A binder for this site on the lumazine-binding protein of Mycolicibacterium mucogenicum faces a problem of mixed chemistry. Aromatic and aliphatic side chains lie among acidic groups and loops with exposed backbone, so the binder must bury nonpolar surface without stranding polar atoms. The structures and binding outcomes described here are predictions, with no experimental measurement behind them.

The target sequence is MVLVAGIGAYAYWHDHERAKQVAEIRKVINQFADASDTADTKKMATLMCREEAAQFTSDVPNASDVGPIVPGQRQAVEIAYVVIKDDTAMVGVTRPPLPTVNFDLKRENGTWKLCNA

The starting design, a 66-residue minibinder that meets the target with two helices, is NNKTKEEIKKEISEYLEKFKKKLEEILEKIEKLYKDGKISEKKYKSKKSLYSFMLDGAKNFLIQLQ

Computed backbone of the complex, before any changes:
């Protein structure tokens, strides 16, 4: 009885923690897609790990404020899968009608970041 | 100084064209690095996926501004 109750509590806590990590990753992907669609290069860089952000900002200088016009219709962004292994993750991202592509993420200082380094 | 809606659209469009061009240049660099054997196939695919995603977004935004 005690072992069964302990297994159930552990499984519940583990599922809750995974769901929290998945939600944080979804937020990063959605924030990045929004920033990318509006060419907000400063926001994009904040969502990348240190190494990726350094490479990105050297190639794409910080842009001025994009202004008040934002696309009236955002492209849908779907997350097909999330695979988490320790401090790394792979995320399947779909922007219909394009096929699913894989994004790599790394947890850096407690936050998930896009990272291909 | 109040800008018209058309003036704001033009400024955003010009900015997005520059951003799109920079993304195309980055994708060309990624292709060259892979062709020259300077990055692995895994890193190449990962970088290409990320920067192609950005490029597709910029193209879609430009279409909506037309």
């Amino acid at each position: 009885m005690v072992l069964v109750a302990g297994i159930g509590a552990y499984a519940y806590w583990h599922d809750h923690e995974r769901a929290k990590q998945v939600a944080e990753i979804r937020k990063v992907i959605n924030q990045f897609a929004d920033a990318s669609d509006t060419a907000d290069t400063k926001k994009m860089a904040t969502l990348m790990c240190r190494e990726e952000a350094a490479q990105f900002t050297s190639d794409v200088p910080n842009a001025s404020d994009v202004g008040p016009i934002v696309p009236g219709q955002r492209q849908a962004v779907e997350i097909a899968y999330v695979v988490i292994k320790d401090d790394t993750a792979m995320v399947g991202v779909t922007r219909p009608p394009l096929p699913t592509v894989n994004f790599d993420l790394k947890r850096e200082n407690g936050t998930w970041k896009l990272c291909n380094a | 100084n109040n800008k018209t809606k058309e003036e704001i659209k033009k400024e955003i469009s010009e900015y997005l064209e520059k951003f799109k061009k920079k993304l195309e240049e980055i994708l060309e660099k990624i292709e060259k690095l892979y062709k020259d054997g300077k990055i692995s196939e895994k890193k190449y695919k990962s970088k290409k996926s990320l920067y192609s995603f950005m490029l597709d977004g910029a193209k879609n935004f430009l279409i909506q501004l037309q």

Each round alters the working design, the best so far, and is judged against it. Substitutions are always in the binder.

Round 1 makes Leu50→Val in the second helix, where leucine rests against the target's Phe32 and Phe103. After this substitution, the predicted affinity is lower. Valine reaches both rings, but binder Tyr51 loses its hydrogen bond to target Glu52. The shorter side chain may fit less snugly in this setting, and leucine stays.

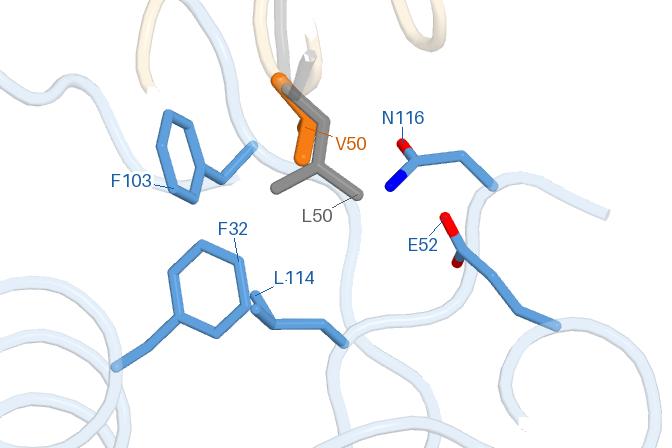
Leu50→Val near target Phe32 and Phe103, with the old side chain gray, the new one orange and target residues blue. In every panel, a dashed line is a polar contact in that particular model; the discussion ignores those that don't recur across predictions.

Round 2 combines Lys22→Leu and Tyr51→Glu. The lysine lies against target Val60, and the tyrosine hydrogen-bonds to target Glu52. This variant is predicted to bind far less tightly than the working design. No reliable complex emerges. Placing one carboxylate beside another could be responsible, although the two substitutions cannot be judged separately.

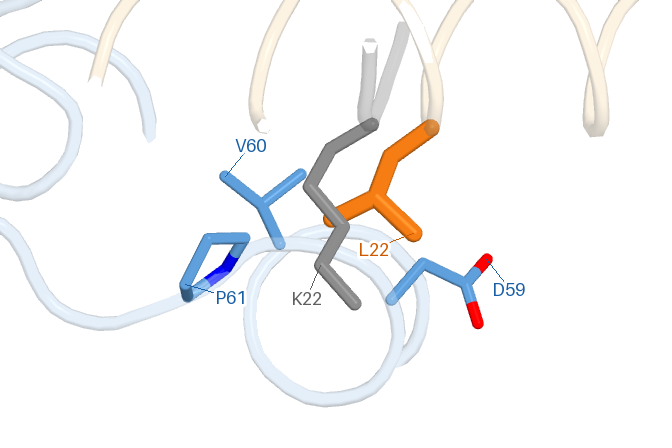
Lys22→Leu with target Asp59, Val60 and Pro61.

Round 3 tries Leu16→Asp in the first helix, where leucine only grazes target Ala39. The prediction classes it as affinity-reducing. Aspartate finds no lasting partner, and binder Ile12 shifts from the target's Val66 and Ile69 to Val70. An unpaired charge, or aspartate's low helix propensity, may unsettle this region.

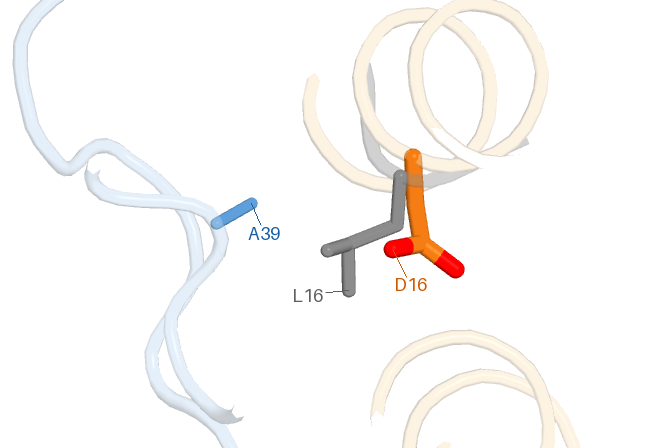
Leu16→Asp beside target Ala39.

Round 4 makes Met54→Asn, replacing a side chain nestled among the target's Phe32, Met44 and Phe56. Afterward, the computed affinity is far lower. The model cannot place the binder with confidence, probably because a short amide neither fills this hydrophobic pocket nor finds hydrogen bonds there.

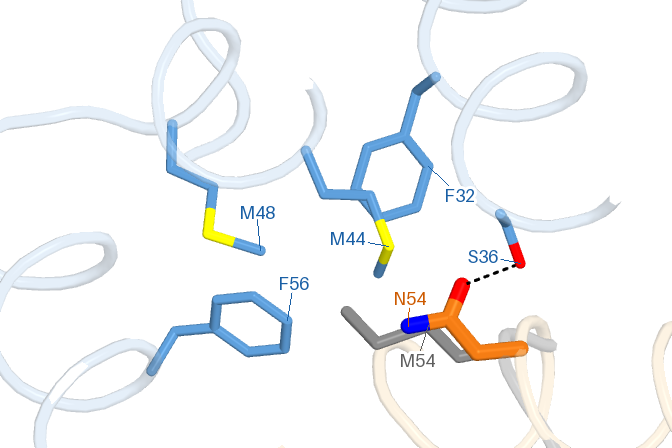
Met54→Asn among target Phe32, Met44 and Phe56.

Round 5 pairs Phe19→Thr with Ser46→Tyr. The phenylalanine covers the target's Ala39, Thr41, Met44, Phe56 and Val60, while the serine hydrogen-bonds to its Asp104 and Asn116. The variant is expected to bind much more weakly. No dependable binding geometry emerges. Lost aromatic packing, crowding at a small polar site, or both could explain this.

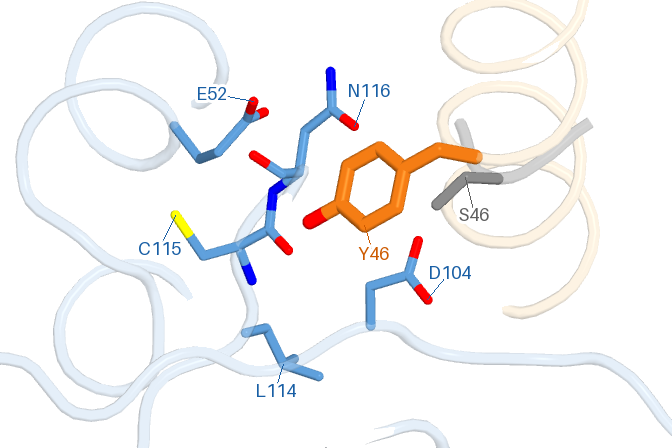
Ser46→Tyr near target Asp104 and Asn116.

Round 6 introduces Lys9→Tyr and Phe53→Val. The lysine brushes target Ile69, whereas the phenylalanine sits against the target's Phe32, Ala33, Arg95 and Phe103. The pair is predicted to be strongly affinity-reducing. The binder's placement is again uncertain. Removing the well-packed ring is the likelier cause, though this round does not isolate it.

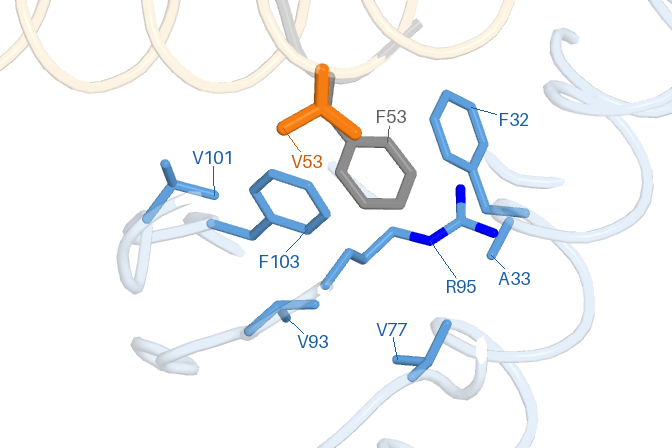
Phe53→Val amid target Phe32, Ala33, Arg95 and Phe103.

Round 7 makes Lys47→Gln. The lysine forms a salt bridge with target Glu52, hydrogen-bonds to target Gln55 and touches target Asn116. After the change, the modelled affinity is lower. Glutamine bonds to the backbone of target Asn116, which apparently does not repay the lost charge pair.

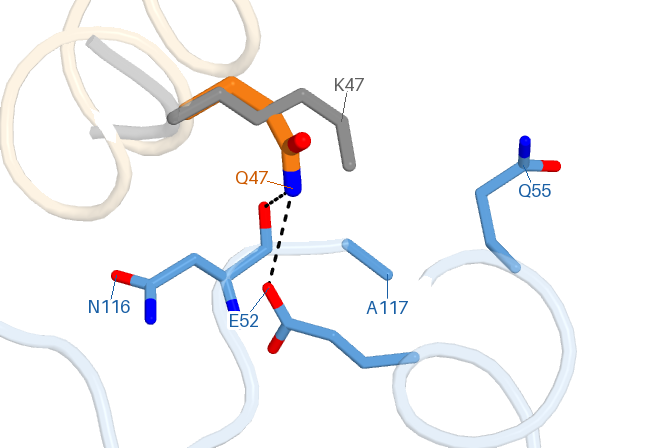
Lys47→Gln with target Glu52, Gln55 and Asn116.

Round 8 tests Asn60→Glu, at a residue lying against target Gln75. Taken alone, this substitution is expected to loosen binding relative to the working design. Glutamate scarcely reaches that glutamine, and binder Gln64 loses its hydrogen bond to the backbone of target Gly72. The added charge seems to earn nothing in return.

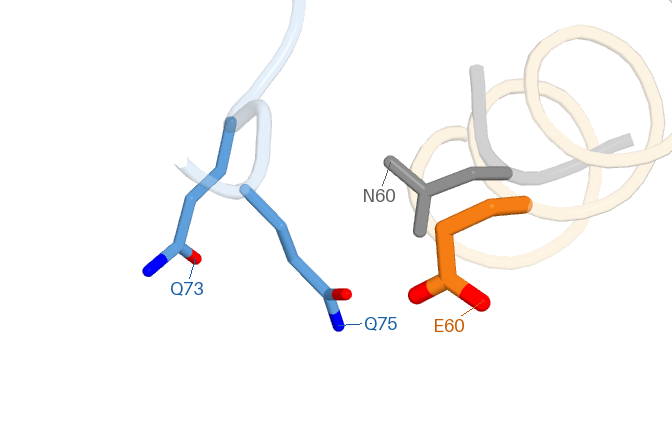
Asn60→Glu near target Gln73 and Gln75.

Round 9 makes Phe61→Gln, where the ring contacts the target's Thr38, Val70 and Pro71. The predicted classification is affinity-enhancing. Glutamine lies against the target's Asp37 and Gly72 and hydrogen-bonds to the backbone of its Gln73, while binder Ile12 and Leu16 pick up target Val70. An amide probably suits this exposed loop backbone better than a ring that cannot form such bonds. Gln61 enters the working design.

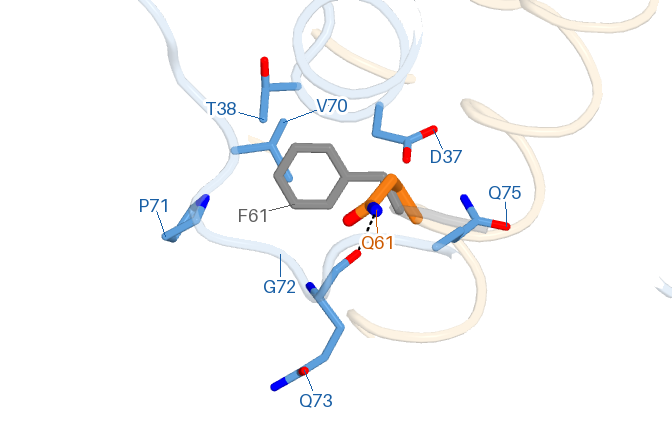
Phe61→Gln with target Asp37, Thr38 and the loop from Val70 to Gln73.

Round 10 revisits Leu50→Val, now with Asp56→Glu. The leucine contacts the target's Phe32 and Phe103, and the aspartate its Leu98. After both substitutions, the predicted affinity is higher. The new side chains keep those partners, and the backbone of binder Phe53 gains a hydrogen bond to target Arg95. Since valine alone fared worse earlier, glutamate's greater reach and helix propensity are plausible contributors, but Gln61 has also changed the context. Both substitutions are carried forward.

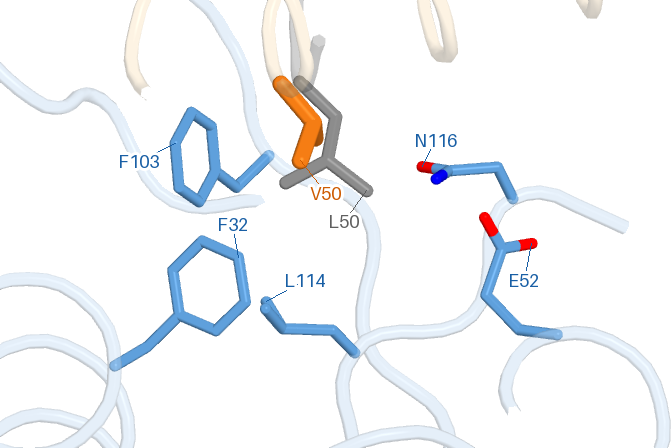
Leu50→Val near target Phe32, Glu52 and Phe103.

Round 11 tries Gln61→Asn, shortening the side chain that touches target Asp37 and bonds to the backbone of target Gln73. This variant is predicted to bind less tightly than the working design. Asparagine bonds to the backbone of target Asp37 instead, and binder Gln64 also loses its bond to target Gln73. The amide seems to need glutamine's length to engage the loop.

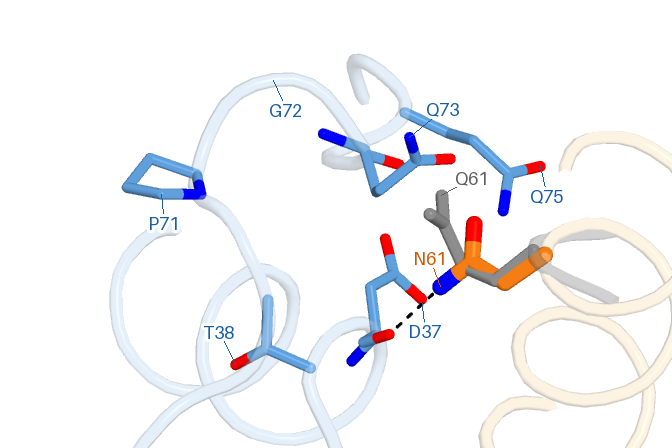
Gln61→Asn between target Asp37 and Gln73.

Round 12 combines Leu16→Phe and Glu56→Arg. The leucine skims the target's Asp37 and Ala39, and the glutamate rests on its Leu98. The prediction classes the pair as strongly affinity-reducing. Phenylalanine packs against the target's Asp37, Thr38 and Ala39, and arginine keeps the leucine contact, but binder Lys47 loses its salt bridge and binder Phe53 its backbone bond. Either the ring's bulk or a positive charge near target Arg95 might displace the binder.

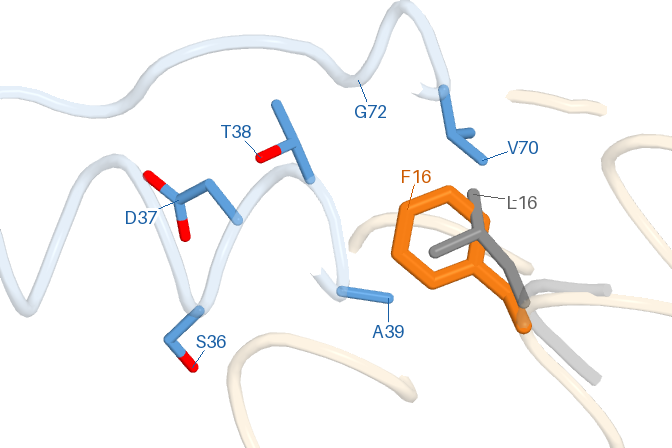
Leu16→Phe beside target Asp37, Thr38 and Ala39.

Round 13 makes Glu56→Ile, again at the contact with target Leu98. After this substitution, the computed affinity is lower. Isoleucine keeps that contact, yet the same salt bridge and backbone bond disappear. A nonpolar neighbor evidently does not guarantee that a nonpolar residue helps; the acid may help position this helix.

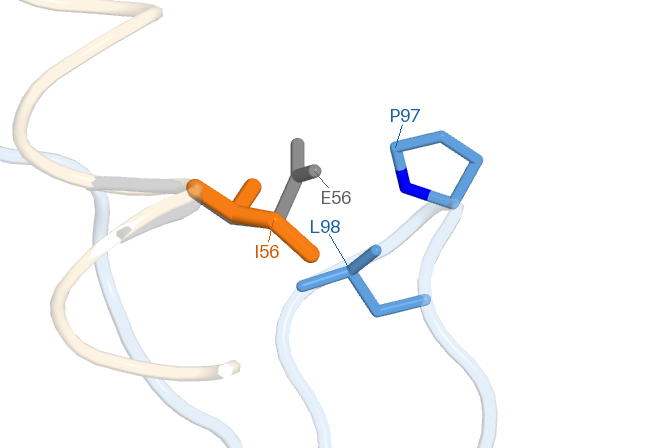
Glu56→Ile beside target Pro97 and Leu98.

Round 14 tests Ile12→Glu in the first helix, where isoleucine lies against the target's Ile69 and Val70. Taken alone, it is predicted to give tighter binding than the working design. Glutamate still packs against target Ile69 and adds a hydrogen bond to the backbone of target Val70, while binder Leu16 also reaches that isoleucine. Its methylene groups probably preserve the packing while its tip satisfies the loop backbone. Glu12 is retained.

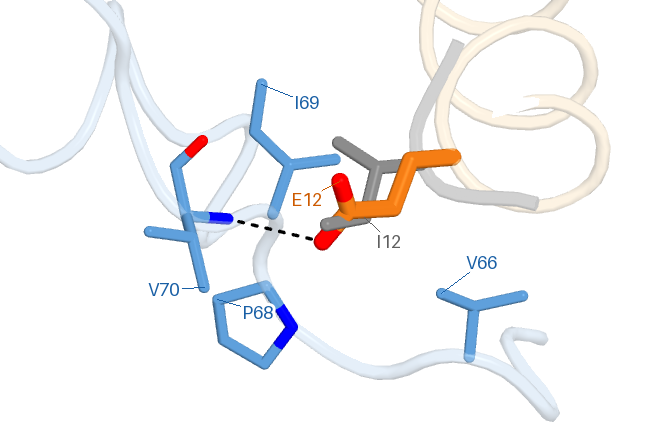
Ile12→Glu along target Val66, Pro68, Ile69 and Val70.

Round 15 makes Phe53→Asn, removing a ring now set among the target's Ala33, Val93, Arg95 and Phe103. The predicted classification is strongly affinity-reducing. Asparagine packs only against target Val101, and binder Glu12 and Lys47 lose their hydrogen bond and salt bridge, respectively. Together with round 6, this suggests that the pocket needs a large nonpolar occupant.

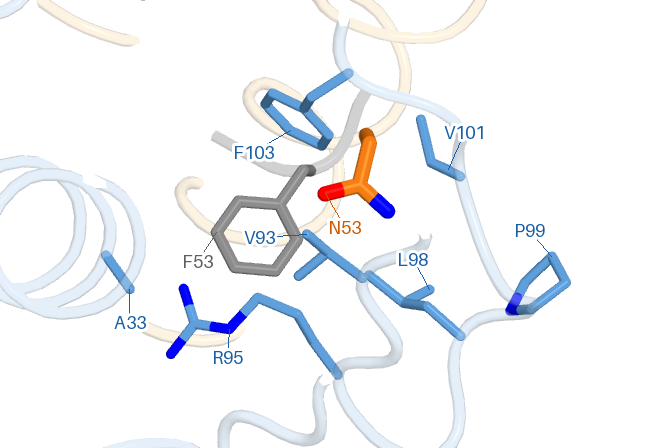
Phe53→Asn among target Ala33, Val93, Arg95, Val101 and Phe103.

Round 16 tries Lys42→Arg, at a position with no persistent target contact. After the substitution, the predicted affinity is about the same. Arginine forms a salt bridge with target Asp104 and touches target Ala117, but solvent may compete for such peripheral interactions. Lysine stays.

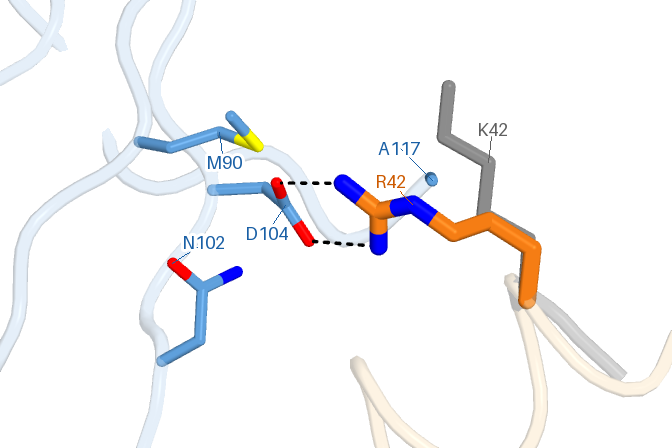
Lys42→Arg near target Asp104 and Ala117.

The best design is therefore that of round 14, carrying Ile12→Glu, Leu50→Val, Asp56→Glu and Phe61→Gln. Its interface is modelled with confidence, and its predicted binding is far better than that of the starting design.

Its sequence is NNKTKEEIKKEESEYLEKFKKKLEEILEKIEKLYKDGKISEKKYKSKKSVYSFMLEGAKNQLIQLQ

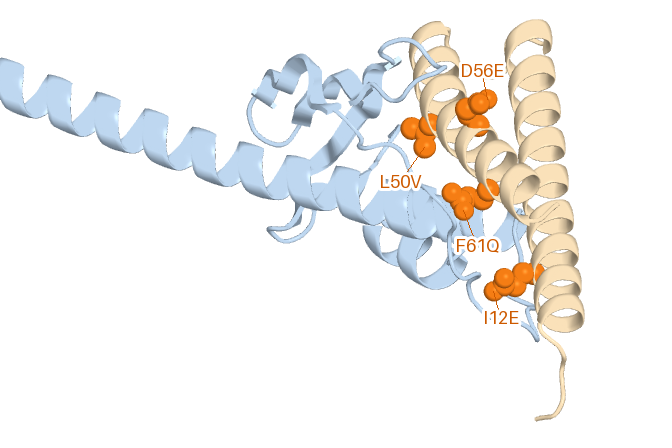
The final complex, with the target pale blue, the binder pale orange and side chains that differ from the start as orange spheres.

For this target, the predictions favor a hydrophobic center with polar edges. Binder Phe53 and Met54 should remain large and nonpolar to fill the pockets around target Phe103 and Phe32. Phe19 and Val50 extend that packing, although neither has been shown to help on its own. Binder Lys47 should keep its positive charge opposite target Glu52, and Lys29 makes a similar, untested pairing with target Asp59.

Along the target loop from Ile69 to Gln73, the predictions prefer long polar side chains that reach the backbone, namely binder Glu12 and Gln61. They also favor glutamate over isoleucine at binder position 56. They disfavor small polar residues in the central pockets, a shortened amide at binder position 61, and unpartnered acids at binder positions 16 and 60. An extra contact at the rim is no assurance of higher predicted affinity.